A binder to this site on YbhB and YbcL faces a mixed chemical problem. The surface is mostly loops, in which aspartates and glutamates lie beside prolines, leucines and aromatic rings. Covering the nonpolar groups releases water favorably, but covering a carboxylate is costly unless it gains a polar partner. The binder here is a nanobody (VHH), and each variant is made from and compared with the working design, meaning the best one so far. All complexes are computer models, so every outcome is a prediction rather than a measurement.

Target sequence: MAEPVPAWLAEALPQAGPEHGRLTVARLGGPDLVGRSGFTLRSAAFSDGDALDPSFTAGEEDAVAPPLEWTAPPAGAMELVLVVEDPHAPGAEPFCHWLVWGLAAQKGQLLEGEVPPRVGKNAFGNSEWLLPDPPQGSDPHDYVFQLFALDLPLVQMPGATREELVAAMKDHVVGVALLTGTFARSDEDFEDWDEGDEG

Starting nanobody: QVQLVESGGGLVQPGGSLRLSCAASGSVSYIIRAGWYRQAPGEQRESVASMYQLGVTRYADSVKGRFTISRDNAKNTVALQMNSLKPEDTAVYYCHARIKASGKVRDYWGQGTQVTVSS

Residues are numbered sequentially along each chain, without an antibody numbering scheme. At the start, CDR1 lies against target F124, L130 and D133, CDR2 covers target A89, F95 and P135, and CDR3 reaches target E61, D62 and E128. Framework residues also meet the target's acidic tail around W193.

With A34Y+V56F, the modelled interface deteriorates, and the starting nanobody remains the working design. Binder A34 in CDR1 has no stable contact with the target, while V56 in CDR2 rests against target P135. The variant cannot be placed reliably, so the contacts of the new rings are unknown. Both replacements add considerable bulk, and either could be responsible.

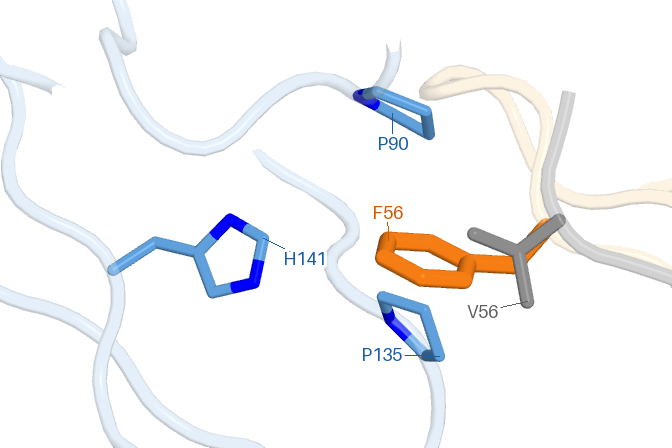
V56F near target P90, P135 and H141, with the variant overlaid on the earlier design's pose and the old side chain in gray, the new one in orange and target residues in blue. Throughout, dashed lines are the polar contacts of just the one model drawn; the text follows the consensus of the predictions, so the two can differ.

A34T on its own makes the modelled interface deteriorate sharply and is not kept. There is no lasting target contact for the alanine to lose, yet the threonine variant has no dependable binding arrangement. The contacts do not explain this. Since threonine and tyrosine are both larger than alanine, one inference is that position 34 has little spare room within the nanobody.

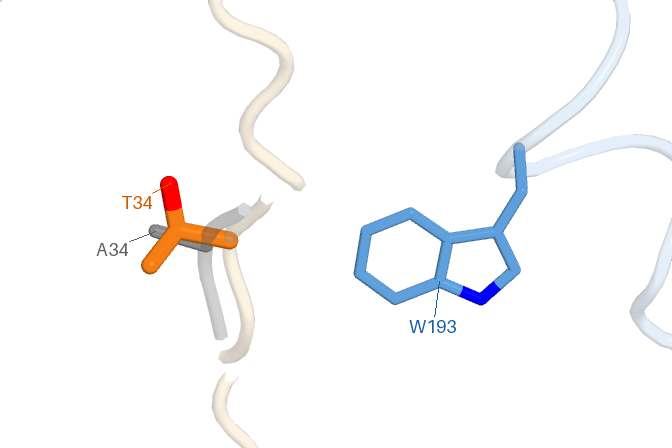
A34T, shown with target W193.

The CDR2 replacement S50H improves the modelled interface and becomes part of the working design. Neither serine nor histidine touches the target consistently at this stage, and elsewhere binder Q53 loses its packing against target P132. The larger side chain may help shape the nanobody's binding face, but the contacts offer no clear reason for the gain.

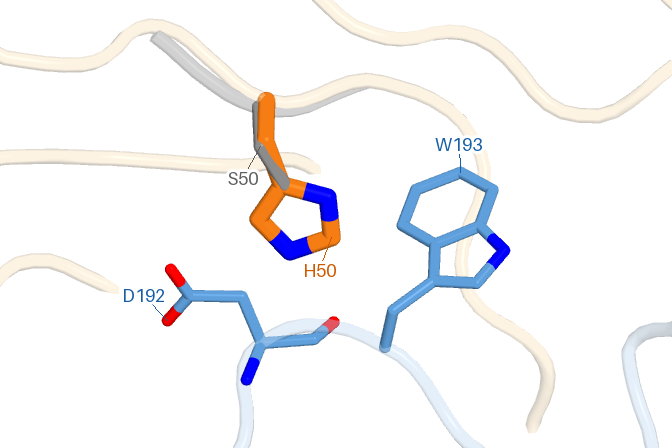
S50H, shown with target D192 and W193.

When K104N is introduced in CDR3, the modelled interface deteriorates greatly, so the lysine stays. Binder K104 lies along target E61 and forms a salt bridge with target D62. Asparagine is shorter and neutral, and the variant yields no trustworthy complex. This acidic loop probably needs the charge of lysine, its reach, or both.

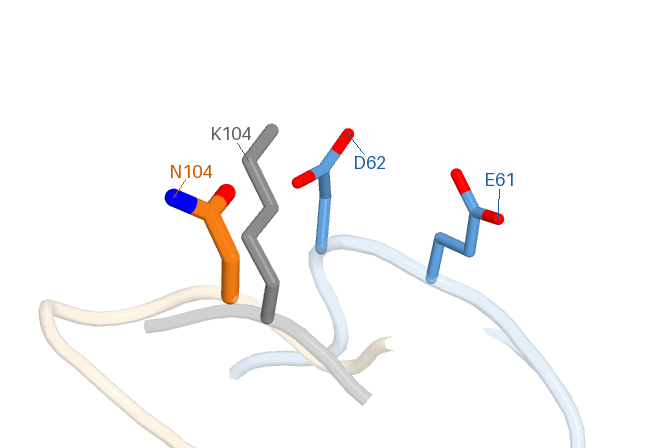
K104N, shown with target E61 and D62.

S29K, in CDR1, brings a large deterioration of the modelled interface and is dropped. Binder S29 hydrogen-bonds to target N126 through its backbone, which lysine could in principle also do, but the variant's position on the target is uncertain. A long side chain may crowd this part of the loop or alter its shape. Adding positive charge does not automatically help against an acidic target.

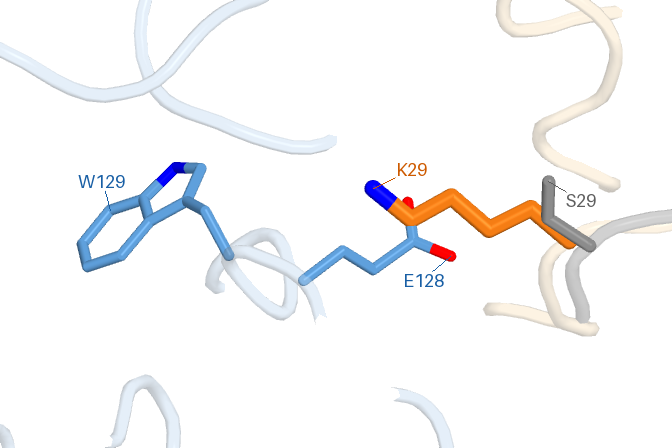
S29K overlaid on the earlier design's pose, with target E128 and W129.

With R33Q+Q53L, the modelled interface improves, and both replacements are carried forward. In CDR1, R33 forms salt bridges with target D133 and D189 but also presses against the like-charged target R185. Q33 gives up the bridges and the repulsion, hydrogen-bonding to target D133 and packing against it and F190. In CDR2, Q53 touches target F95 and D133 and hydrogen-bonds to the backbone of L131 and D133, whereas L53 nestles against target F124, L130 and D133. Binder Y52 also gains contact with target Q136, and binder L54 with target P90. Leucine plausibly suits its nonpolar neighbors, although this variant cannot separate the two effects.

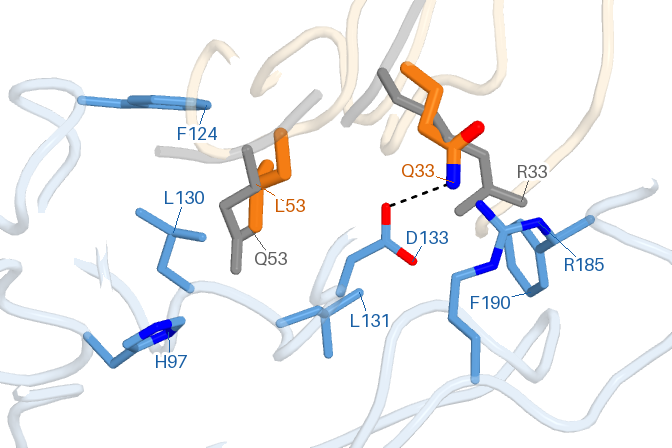
Q53L and R33Q among target F124, L130, D133, R185 and F190.

L54V+R58N leaves the modelled interface essentially unchanged, and the working design stands. Binder L54 covers target A89, P90 and F95, and valine keeps these while adding P135. Binder R58 donates a hydrogen bond to the backbone of target Q136, whereas asparagine finds no regular partner. The nanobody also shifts, bringing its L53 onto target F95, its V56 onto target P90 and its D107 onto target W193. The new packing may offset the lost hydrogen bond.

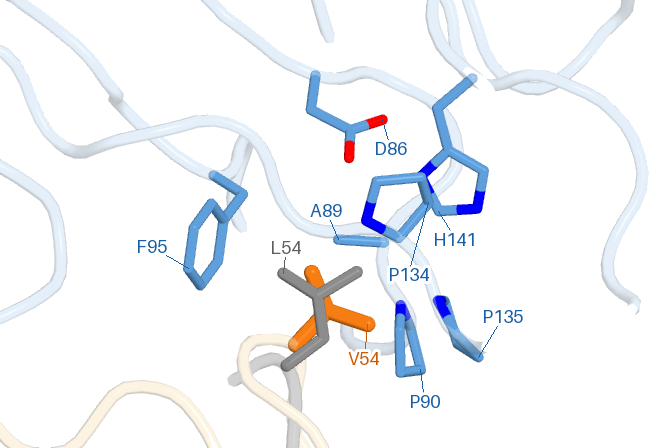
L54V, shown with target A89, P90, F95 and P135.

After I32R in CDR1, the modelled interface deteriorates severely, and isoleucine is retained. Binder I32 sits against target A58 and D133. An arginine might seem a natural partner for that aspartate, but no convincing placement emerges for the variant. The likely reading is that this spot fits a compact nonpolar side chain and cannot house a long, charged one.

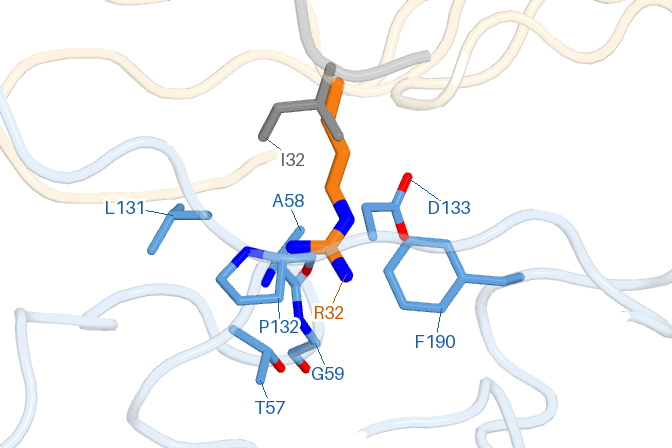
I32R overlaid on the earlier design's pose, with target A58, L131, P132, D133 and F190.

The pair V56R+G103L causes the modelled interface to deteriorate steeply, and neither replacement is kept. Binder V56 leans on target P135, and G103 in CDR3 only grazes target E61 and D62. The new complex is too uncertain to assign contacts. Arginine may be a poor match for the proline surface, or leucine may prevent a backbone turn that glycine allows, but the cause cannot be assigned to either.

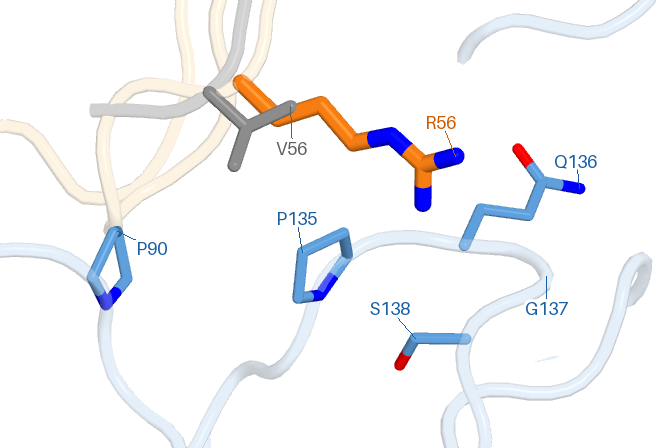
V56R, shown with target P90, P135 and Q136.

Under Y52D+D107G, the modelled interface improves, and this variant becomes the working design. Binder Y52 contacts target P135 and Q136, while the smaller D52 keeps only P135. In CDR3, D107 has no persistent target contact, but the backbone of G107 hydrogen-bonds to target D197. Binder L54 gains target P135, and binder Q33 stops packing against target D133. Removing a carboxylate near the acidic tail could ease repulsion, and glycine could let the backbone approach, though the gain belongs to the pair.

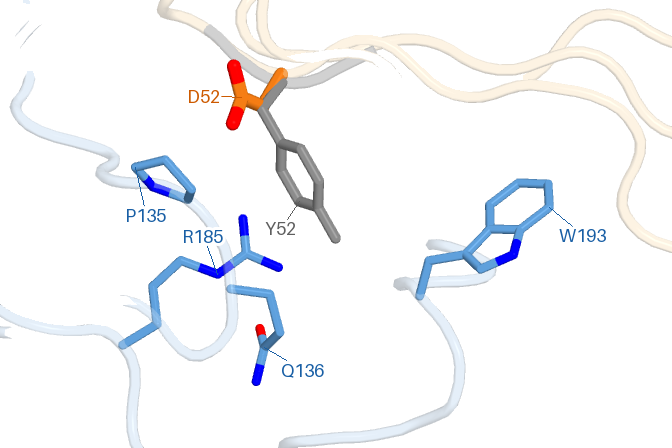
Y52D, shown with target P135, Q136, R185 and W193.

For V56W+K100F, the modelled interface holds about level, and the variant is not adopted. Tryptophan rests on target P135 as valine does. In CDR3, F100 keeps the lysine's packing against target L131 but loses its salt bridge to target E128. Binder Y30 trades contact with target E128 for a hydrogen bond to the backbone of target W129, binder D52 leaves target P135, and binder R58 loses its bond to the target Q136 backbone. Position 56 can therefore hold a large ring in this setting, which argues against bulk alone as a general problem there.

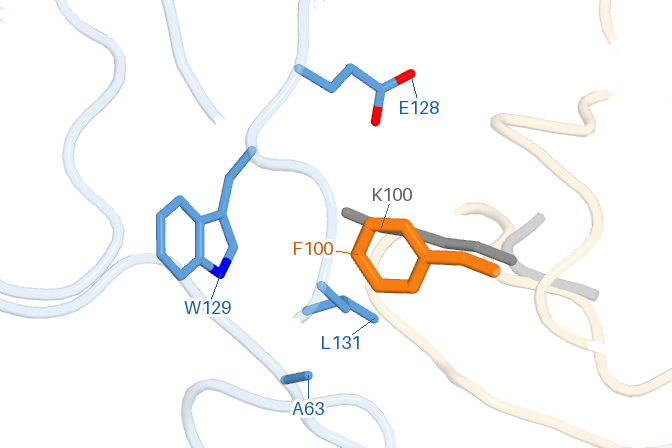
K100F, shown with target A63, E128, W129 and L131.

L54F makes no appreciable difference to the modelled interface, so leucine stays. Phenylalanine covers the same target A89, P90, F95 and P135 and extends to H141. Meanwhile, binder D52 loses target P135, and binder R58 loses its hydrogen bond to the target Q136 backbone. Together with the valine variant, this suggests a patch that accepts nonpolar side chains of several sizes without rewarding extra bulk.

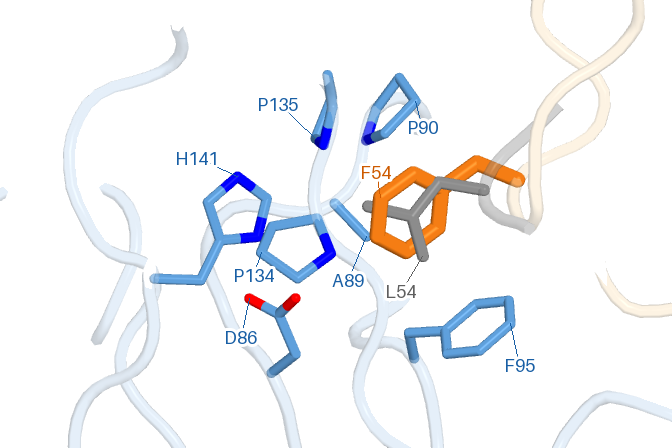
L54F among target A89, P90, F95, P135 and H141.

With K104N+V105K, the modelled interface deteriorates heavily, and the working design is unchanged. Binder K104 lies against target E61 and D62 and pairs its charge with D62. Binder V105 packs against target E61, and their backbones share a hydrogen bond. The variant has no reliable docked position. K104N is already very damaging alone, so the effect of V105K is unclear, but a lysine one position along does not rescue the loss.

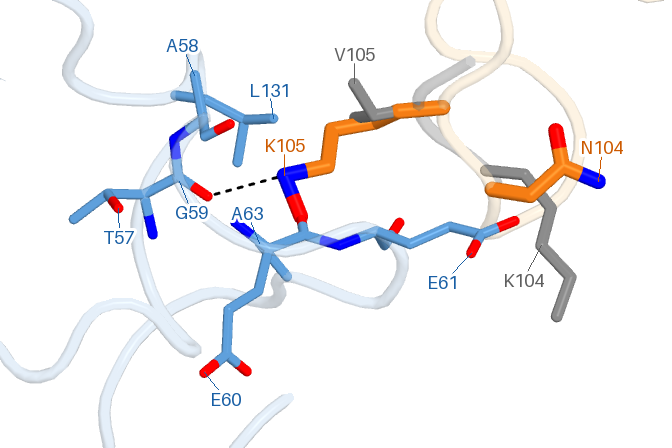
V105K and K104N, shown with target A58, G59, E60 and E61.

D52M produces a major deterioration of the modelled interface and is discarded. Binder D52 touches target P135, while the methionine variant cannot be positioned with confidence. Size and hydrophobicity are weak explanations, because tyrosine occupies this position in earlier working designs. A polar group, which tyrosine and aspartate both offer, may matter, but the contacts do not establish this.

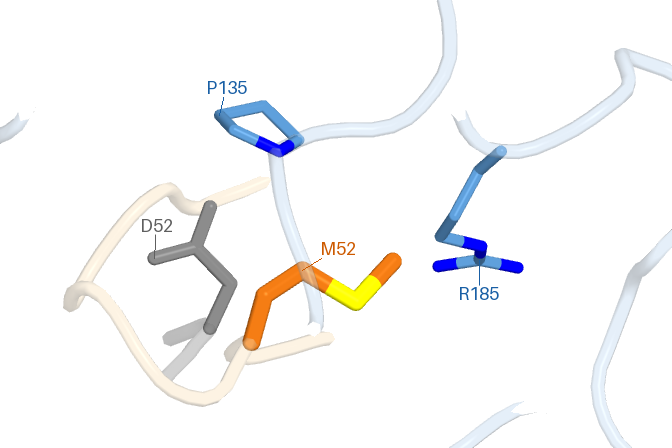
D52M, shown with target P135 and R185.

Q33R restores the starting residue, and the modelled interface improves, so the arginine is kept. In the working design, Q33 by now only brushes target D133, R185 and D194. Arginine packs against target D133 and R185 and forms a salt bridge with D133, which apparently outweighs the nearby like charge. This hints that Q53L drives the earlier gain from R33Q+Q53L, although the surroundings differ now that Y52D+D107G is present.

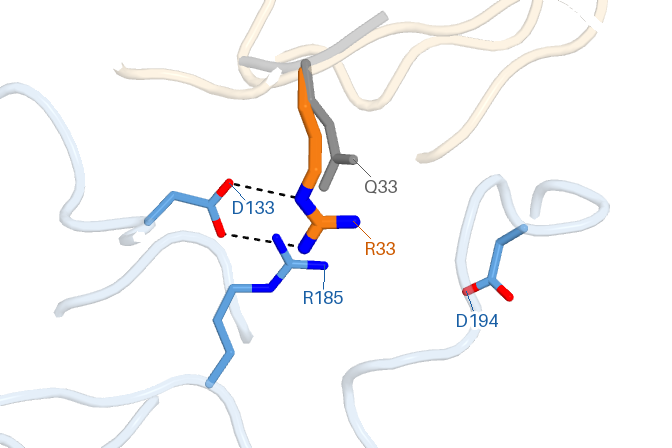
Q33R, shown with target D133, R185 and D194.

The best design overall carries S50H+Y52D+Q53L+D107G. Its modelled interface is greatly improved over the start and is predicted with confidence. In this complex, binder H50 does rest against target W193, while the bond from binder G107 to target D197 no longer appears.

Final nanobody: QVQLVESGGGLVQPGGSLRLSCAASGSVSYIIRAGWYRQAPGEQRESVAHMDLLGVTRYADSVKGRFTISRDNAKNTVALQMNSLKPEDTAVYYCHARIKASGKVRGYWGQGTQVTVSS

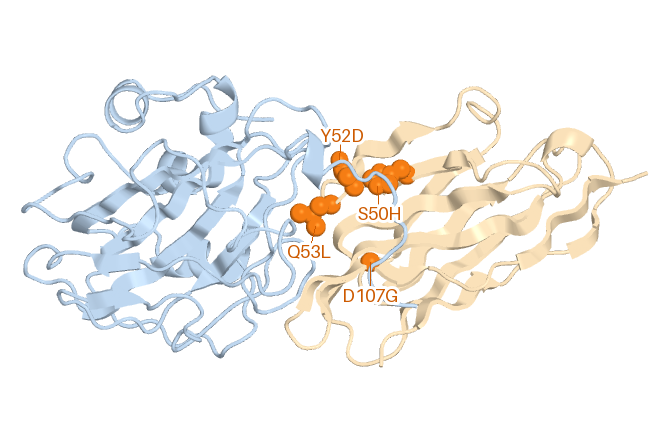
The whole final complex, with the target in pale blue, the binder in pale orange and side chains that differ from the start as orange spheres.

The predictions favor a binder that places positive charges where they can pair with particular carboxylates. Binder R33 meets target D133, and binder K104 meets target D62, both supported by single replacements. Beside K104, the binder's V105 backbone and R106 side chain hold target E61. The bridge from binder K100 to target E128 appears more negotiable, at least alongside V56W.

On the nonpolar patches, the models favor binder Y30 and L53 against target F124 and L130, a compact hydrophobic residue such as I32 against target A58, and a nonpolar side chain at binder position 54 over target A89, P90 and F95. They also favor histidine at binder position 50, next to target W193, and D52 together with G107.

The predictions argue against enlarging binder A34, putting long cationic side chains at binder positions 29 or 32, placing methionine at 52, combining V56R+G103L, or moving the lysine away from 104. Against this acidic target, positive charge is expected to help binding where the side chain both fits and reaches a partner.